# Minibinder design against a Thiorhodococcus minor winged helix-turn-helix domain

The binder covers a mostly helical surface of a winged helix-turn-helix domain-containing protein from Thiorhodococcus minor. Leucine, isoleucine and alanine side chains form nonpolar patches there, among histidines, an asparagine and several charged residues. All structures and binding outcomes here are computed, not measured.

Target sequence: MNDYRLSHAELAELRAAHHRVREIGEAHRINAVILLGPGRWARDVADALLLDPETVRSDFKRHKKGGLDDLLRMSDIGSEDLLDSTQLRALDARLQSTVYPTAADVARYVEQTWGVRYTPSGMTALLHRLG

Starting binder, a 68-residue minibinder: MQHVQDTLDFIAFYERKLREAIAAGDKSAKSVRLIKWLKKLIKKLKEYLARAEAEAAEEIARTGIPPP

This is the structural model for those sequences.
């Protein structure tokens, strides 16, 4: 069974958060969850919001697991610099202490840690920028 | 019906952000990409809104219950 439903109270909280937030990325993540919460199809929501369906599902699961606070902590969608400066510093520190054989391994770590998806080539470009 | 209002609120938010981005006059590649993305997003949301409005109108026609 598709379990993408939210209660009326959860939707009301998200609507209130939408009115408070000022950043596009925060609003975009909130909006994805609001649209999915009535039980609509992730593909339809993703099409409306210029997202991949996996991103919409991931945003919903983060909200279900850690609530609004976890949803708002995530990095913005649609930016070439998908990680913020704090996350980039943490990644850099991790790379100084841990050897990853491939960019795909680093991308997997980044996705597992911050929920931000890089392709292997996108991660290679990021790693070159970090130096 | 709440779905229609949610979509309207989203469109209003993104249209405000689009106006702000245009008014800033920033010609950087990042700003140009943001403006293009916002324009496309608003277009997609307006298409989604039209579907949501059609669904609400069909429900009213079936039930005779007017929207709030």
């Amino acid at each position: 069974m598709n379990d993408y439903r939210l209660s009326h109270a959860e939707l009301a909280e998200l609507r209130a958060a939408h009115h408070r937030v000022r950043e596009i990325g925060e609003a975009h993540r909130i909006n994805a969850v609001i649209l999915l919460g009535p039980g609509r199809w992730a593909r339809d929501v993703a099409d409306a919001l210029l997202l991949d369906p996996e991103t919409v599902r991931s945003d919903f699961k983060r909200h279900k697991k850690g609530g609004l606070d976890d949803l708002l902590r995530m990095s913005d969608i649609g930016s070439e610099d998908l990680l913020d400066s704090t996350q980039l510093r943490a990644l850099d520190a991790r790379l100084q202490s841990t050897v990853y054989p491939t960019a795909a391994d680093v991308a997997r770590y980044v996705e597992q840690t911050w929920g931000v998806r890089y392709t292997p080539s996108g991660m290679t470009a990021l790693l070159h920028r970090l130096g | 019906m709440q779905h229609v209002q949610d979509t309207l609120d989203f469109i209003a938010f993104y249209e405000r952000k689009l106006r702000e981005a245009i008014a800033a006059g920033d010609k950087s590649a990042k700003s140009v990409r943001l403006i293009k993305w916002l324009k496309k997003l608003i277009k997609k949301l307006k298409e989604y809104l039209a579907r949501a409005e059609a669904e609400a109108a069909e429900e009213i026609a079936r039930t005779g219950i007017p929207p709030p």

Binder helix 1 runs past target R15, H18, I24, N31, I34 and L35, while helix 2 covers the target's D47–L50 stretch. Both also reach target I24, H28, L35 and R40. Each design is made from and compared with the template, the best binder so far. Mutations always refer to the binder.

## 1. L41K

In the L41K variant, the bond with the target is predicted to be weaker than in the template. On helix 2, L41 rests against target H28, L49 and L50. Lysine keeps both leucine contacts and hydrogen-bonds to H28 and the L49 backbone. However, binder Y14 loses its hydrogen bond to H28, and binder W37 and H3 lose target L50 and L35, respectively. The disturbance may outweigh the new bonds and an added contact between binder F13 and target V21.

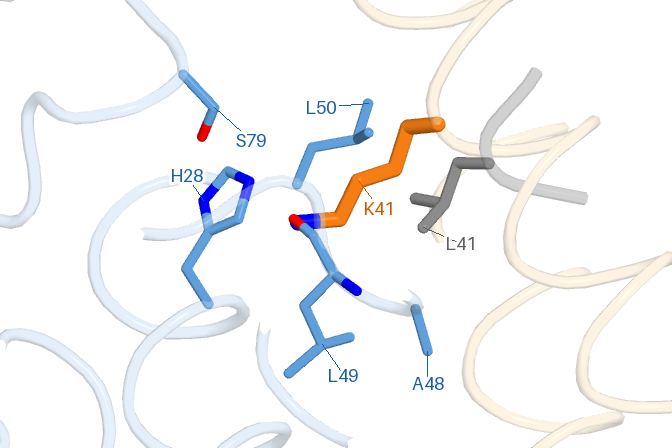
L41K beside target H28, A48, L49 and L50, with the old side chain gray, the new one orange and target residues blue, as in all close-ups. Here and below, any dashes link polar atoms that lie close in one sampled model; the discussion ignores those that don't recur across predictions.

## 2. Q2M

Here Q2M is examined. Predicted binding is essentially unaffected. At the start of helix 1, methionine leans on target R15 as glutamine does, so the amide appears unnecessary. Binder H3 loses touch with target L35 at no evident cost.

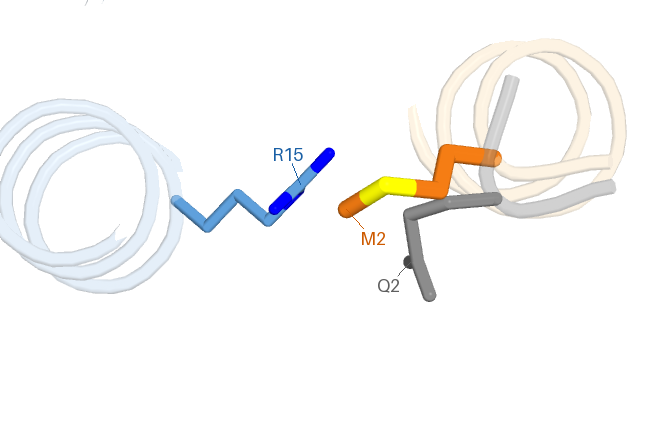
Q2M next to target R15.

## 3. F13D/L34Y/K40R

The binding outlook for F13D/L34Y/K40R is likely neutral. F13 in helix 1 covers target H18, I24 and A27, whereas aspartate reaches only H18. On helix 2, position 34 still grazes target I24 and position 40 still meets target L50. Binder K17 loses its hydrogen bond to the target R22 backbone, while binder Y14 and Y48 gain contacts with target I24 and D44, respectively. These gains may offset the losses.

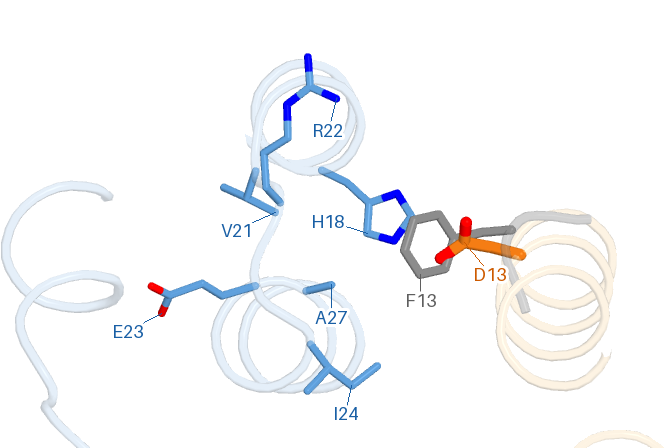
F13D with target H18, I24, A27 and neighbouring residues.

## 4. L38I/K44M/L45F

With L38I/K44M/L45F, the binder's modelled hold on the target is looser. Within helix 2, I38 sits closer to target I24, and F45 adds target L35 to its A48 and L49 contacts, although binder H3 and Y48 both lose L35. K44 lies along target D47, A48 and L50 and forms a salt bridge with D47; uncharged methionine only skims them. Losing that bridge is a plausible cause, but no mutation is isolated.

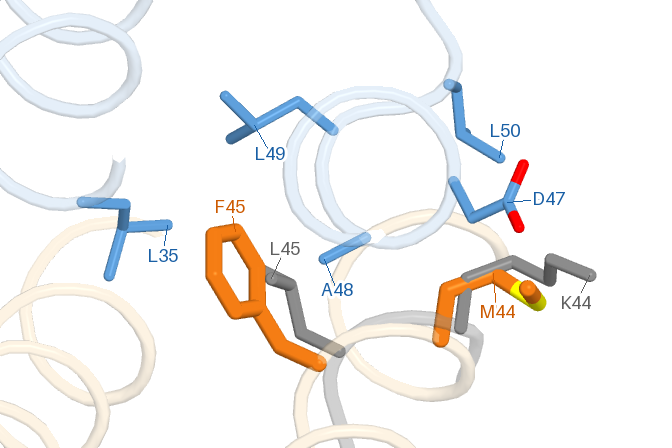
K44M and L45F near target L35 and D47–L50, with the old binder superimposed on the new pose.

## 5. F10Y

F10Y comes out as a predicted loss for binding. Both rings contact target H18, N31, I34 and L35 from helix 1, so the contacts alone do not explain it. The added hydroxyl may be too bulky or too polar for this partly hydrophobic site.

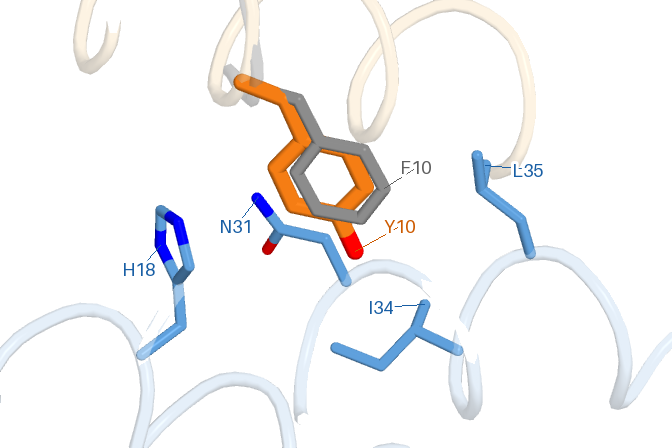
F10Y among target H18, N31, I34 and L35, with the old binder overlaid on the new pose.

## 6. R33H/L41F/E55W

In the R33H/L41F/E55W variant, predicted binding is far weaker than in the template. No reliable bound arrangement emerges, leaving the new contacts unknown. Of these helix 2 residues, R33 has no lasting target contact, L41 fits against target H28, L49 and L50, and E55 pairs with target R40. Phenylalanine could crowd its site, and tryptophan cannot form the salt bridge, but their effects cannot be separated.

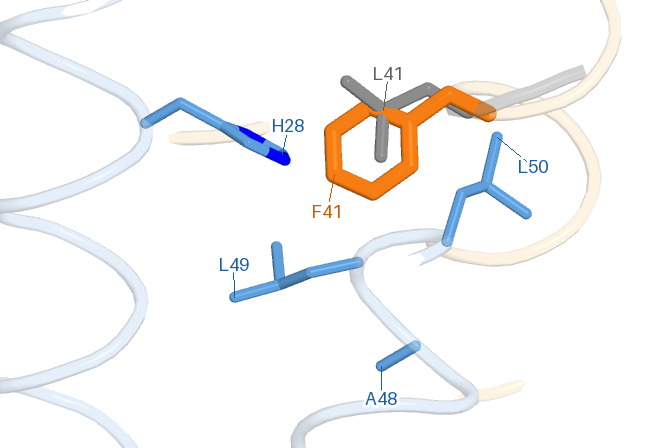
L41F near target H28 and A48–L50, with the variant placed on the template's pose.

## 7. R33W

R33W leaves computed binding about where it was. Neither side chain makes steady contact with the target, which probably explains why such different chemistries are tolerated.

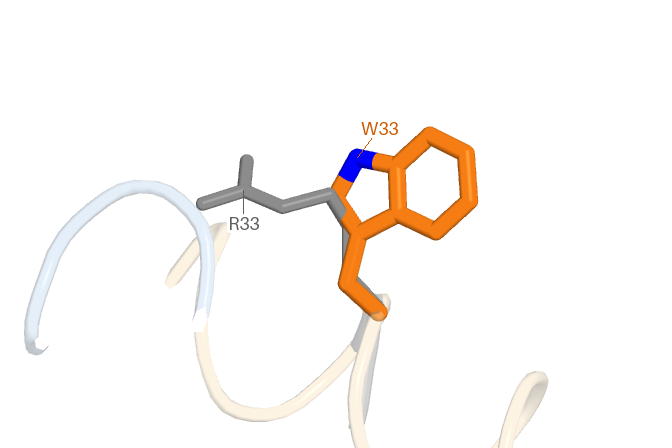
R33W, with the old binder superimposed on the new pose and no target residue close enough to draw.

## 8. K40W

For K40W, the expected effect on binding is neutral. Tryptophan touches target L50 just as lysine does, and its larger surface finds no further partner.

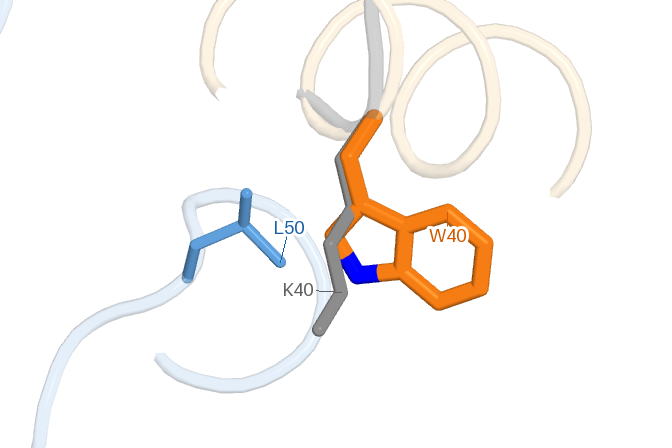
K40W beside target L50.

## 9. Q2W/D6W/L38W

With Q2W/D6W/L38W, the predicted hold is far looser. The binder's placement becomes too uncertain to assign contacts. In the template, Q2 touches target R15, D6 forms a salt bridge with R15 and touches target I34, and L38 grazes target I24. Removing the acid and accommodating three large rings could both contribute.

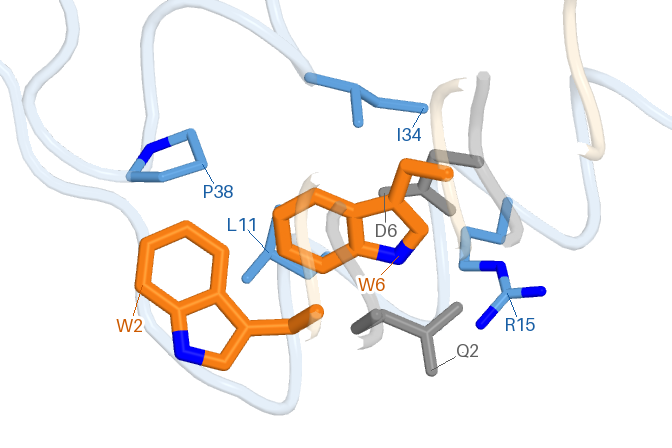
Q2W and D6W with target L11, R15, I34 and P38.

## 10. L34T

L34T looks like a non-event for predicted binding. The shorter threonine gives up leucine's marginal contact with target I24, and binder Y48 loses its hydrogen bond to target R40. Neither interaction appears essential.

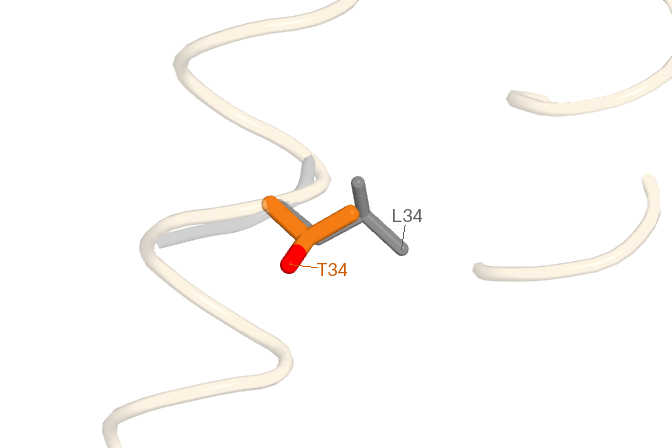
L34T, with the old binder overlaid on the new pose and no target residue within drawing range.

## 11. E55D

In the E55D variant, modelled binding is about as strong as in the template. Aspartate keeps the charge but is one carbon shorter, and the salt bridge to target R40 disappears. That pair evidently adds little, which makes its loss a less likely explanation for design 6.

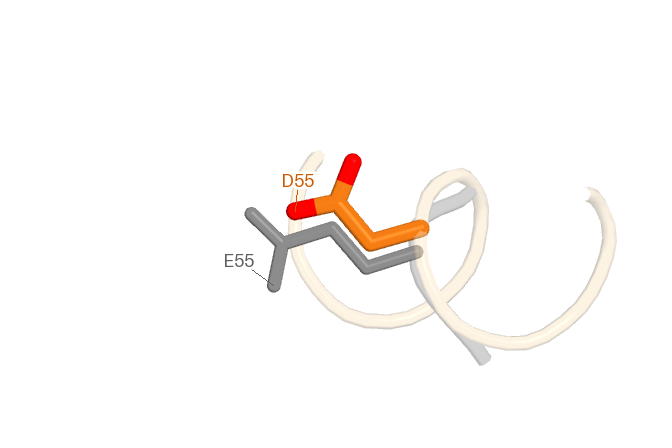
E55D, with the old binder aligned to the new pose and no target residue near enough to show.

## 12. K17V/L34M/L41F

Here K17V/L34M/L41F is examined. Predicted binding is diminished. No dependable model of the complex results. In the template, K17 touches target I24 and hydrogen-bonds to the R22 backbone, which a valine side chain cannot do, while L34 is marginal. Design 3 tolerates losing that bond, so suspicion falls on L41F, shared with design 6, though it is never tested alone.

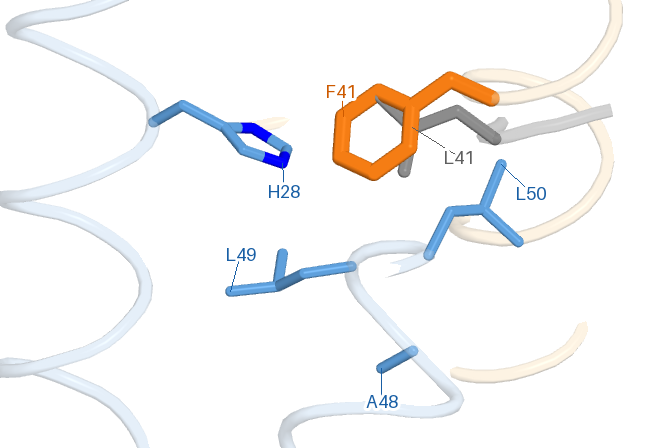
L41F with target H28, A48, L49 and L50.

## 13. M1S

The binding outlook for M1S is likely positive. Neither residue at the binder's N-terminus engages the target steadily, and binder Y48 loses its hydrogen bond to target R40, so the contacts do not explain the gain. M1S becomes the template.

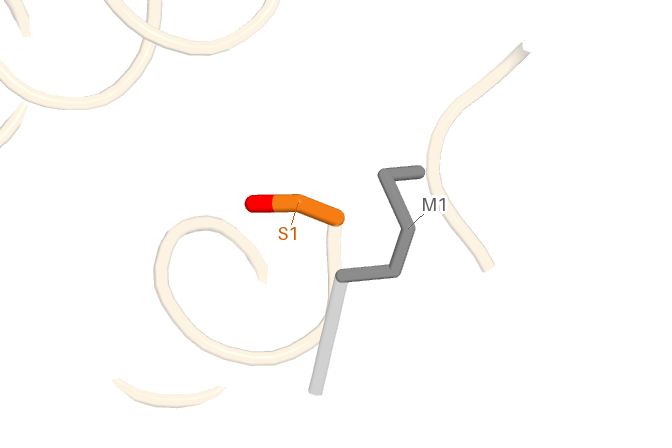
M1S, with no target residue close enough to draw.

## 14. F10M

With F10M, the computed hold on the target is tighter. Methionine keeps target N31, I34 and L35 but lets go of H18, and binder L45 loses target A48. Together with F10Y, this suggests that the site prefers a slimmer, flexible, nonpolar side chain to a ring. The template now carries M1S/F10M.

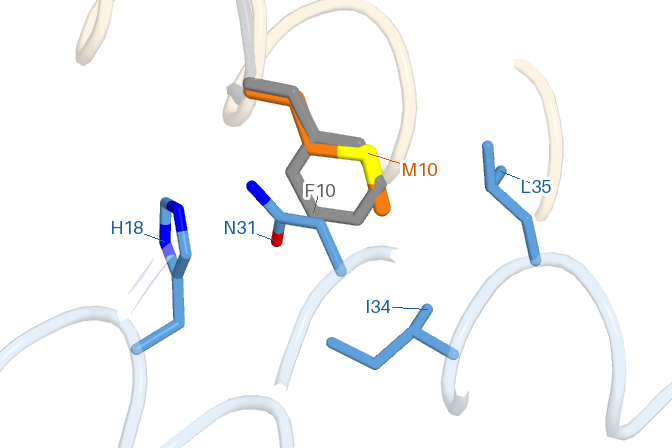
F10M among target H18, N31, I34 and L35.

## 15. L41E

L41E is predicted to make little difference to binding. Glutamate preserves leucine's contacts with target H28, L49 and L50. Charge as such is therefore tolerated, and lysine's penalty in the earlier template may reflect its positive charge or greater length. L41 is retained.

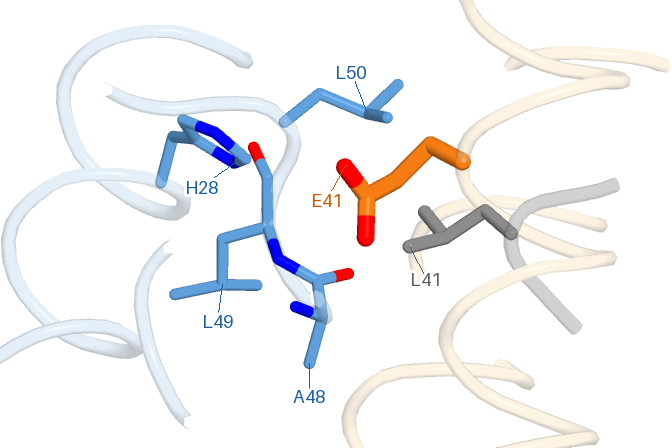
L41E beside target H28 and A48–L50.

## 16. T7I/E20K/P68D

In the T7I/E20K/P68D variant, the bond with the target is predicted to be stronger than in the template. On helix 1, position 7 only brushes target L35 before and after. Position 20 in that helix and position 68 at the C-terminus stay clear of the target. Binder H3 and L45 lose target L35 and L49, respectively. No new contact accounts for the gain, and no single mutation can be credited. All three join the template.

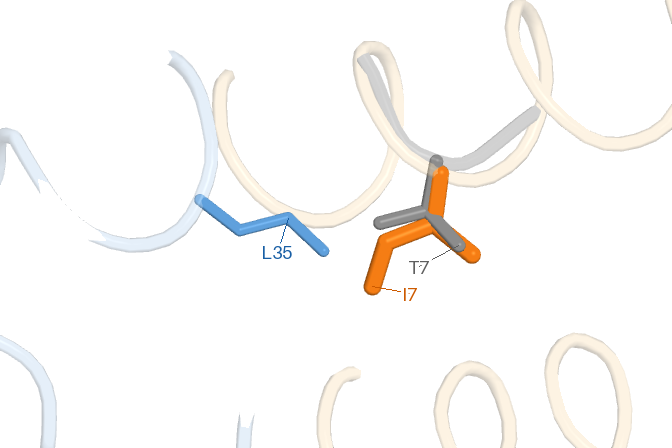
T7I near target L35, with the old binder superimposed on the new pose.

## 17. K40E

K40E leaves predicted binding largely unaffected. Glutamate still touches target L50, although binder W37 loses that contact. As with tryptophan, the position seems indifferent to charge, and K40 stays.

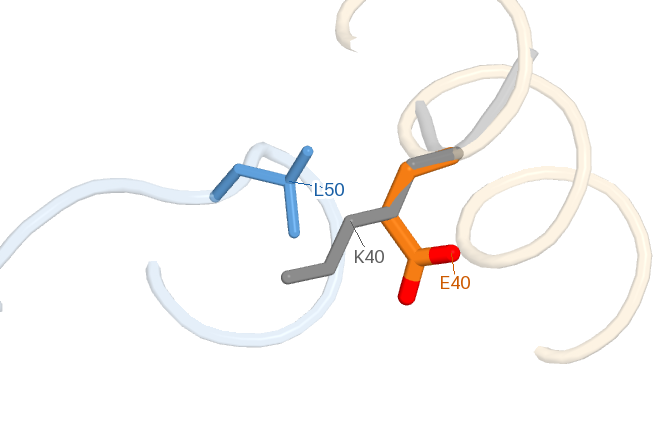
K40E next to target L50.

## Final design and what the target favors

The best design is number 16, carrying M1S/T7I/F10M/E20K/P68D. Its interface is modelled with confidence, and its predicted binding is far better than that of the starting binder.

Final sequence: SQHVQDILDMIAFYERKLRKAIAAGDKSAKSVRLIKWLKKLIKKLKEYLARAEAEAAEEIARTGIPPD

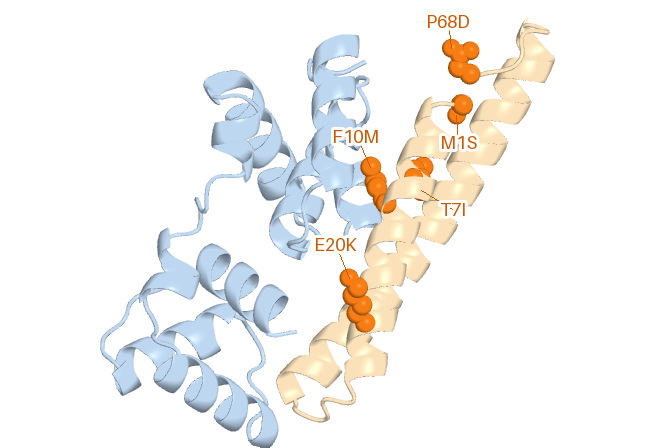
The final complex, with the target pale blue, the binder pale orange and side chains that differ from the start shown as orange spheres.

The predictions favor a flexible nonpolar residue at binder position 10, against target N31, I34 and L35: methionine leads phenylalanine, which leads tyrosine. At binder position 41, facing target H28, L49 and L50, leucine or glutamate fits.

They also support keeping binder D6 opposite target R15 and binder K44 opposite target D47, although both salt bridges are removed only in combined mutations. Binder Y14 hydrogen-bonds to target H28 and N31, W37 covers target I24, H28 and L50, and Y48 covers target L35 and A48. These three residues are never varied, so their importance is inferred from contacts.

Binder positions 2, 33, 34, 40 and 55 each tolerate single substitutions, while the gains from changes at the termini and at positions 7 and 20 remain unexplained. The predictions argue against tyrosine at binder position 10 and lysine at 41 and, less certainly, against phenylalanine at 41 or tryptophans placed together at 2, 6 and 38.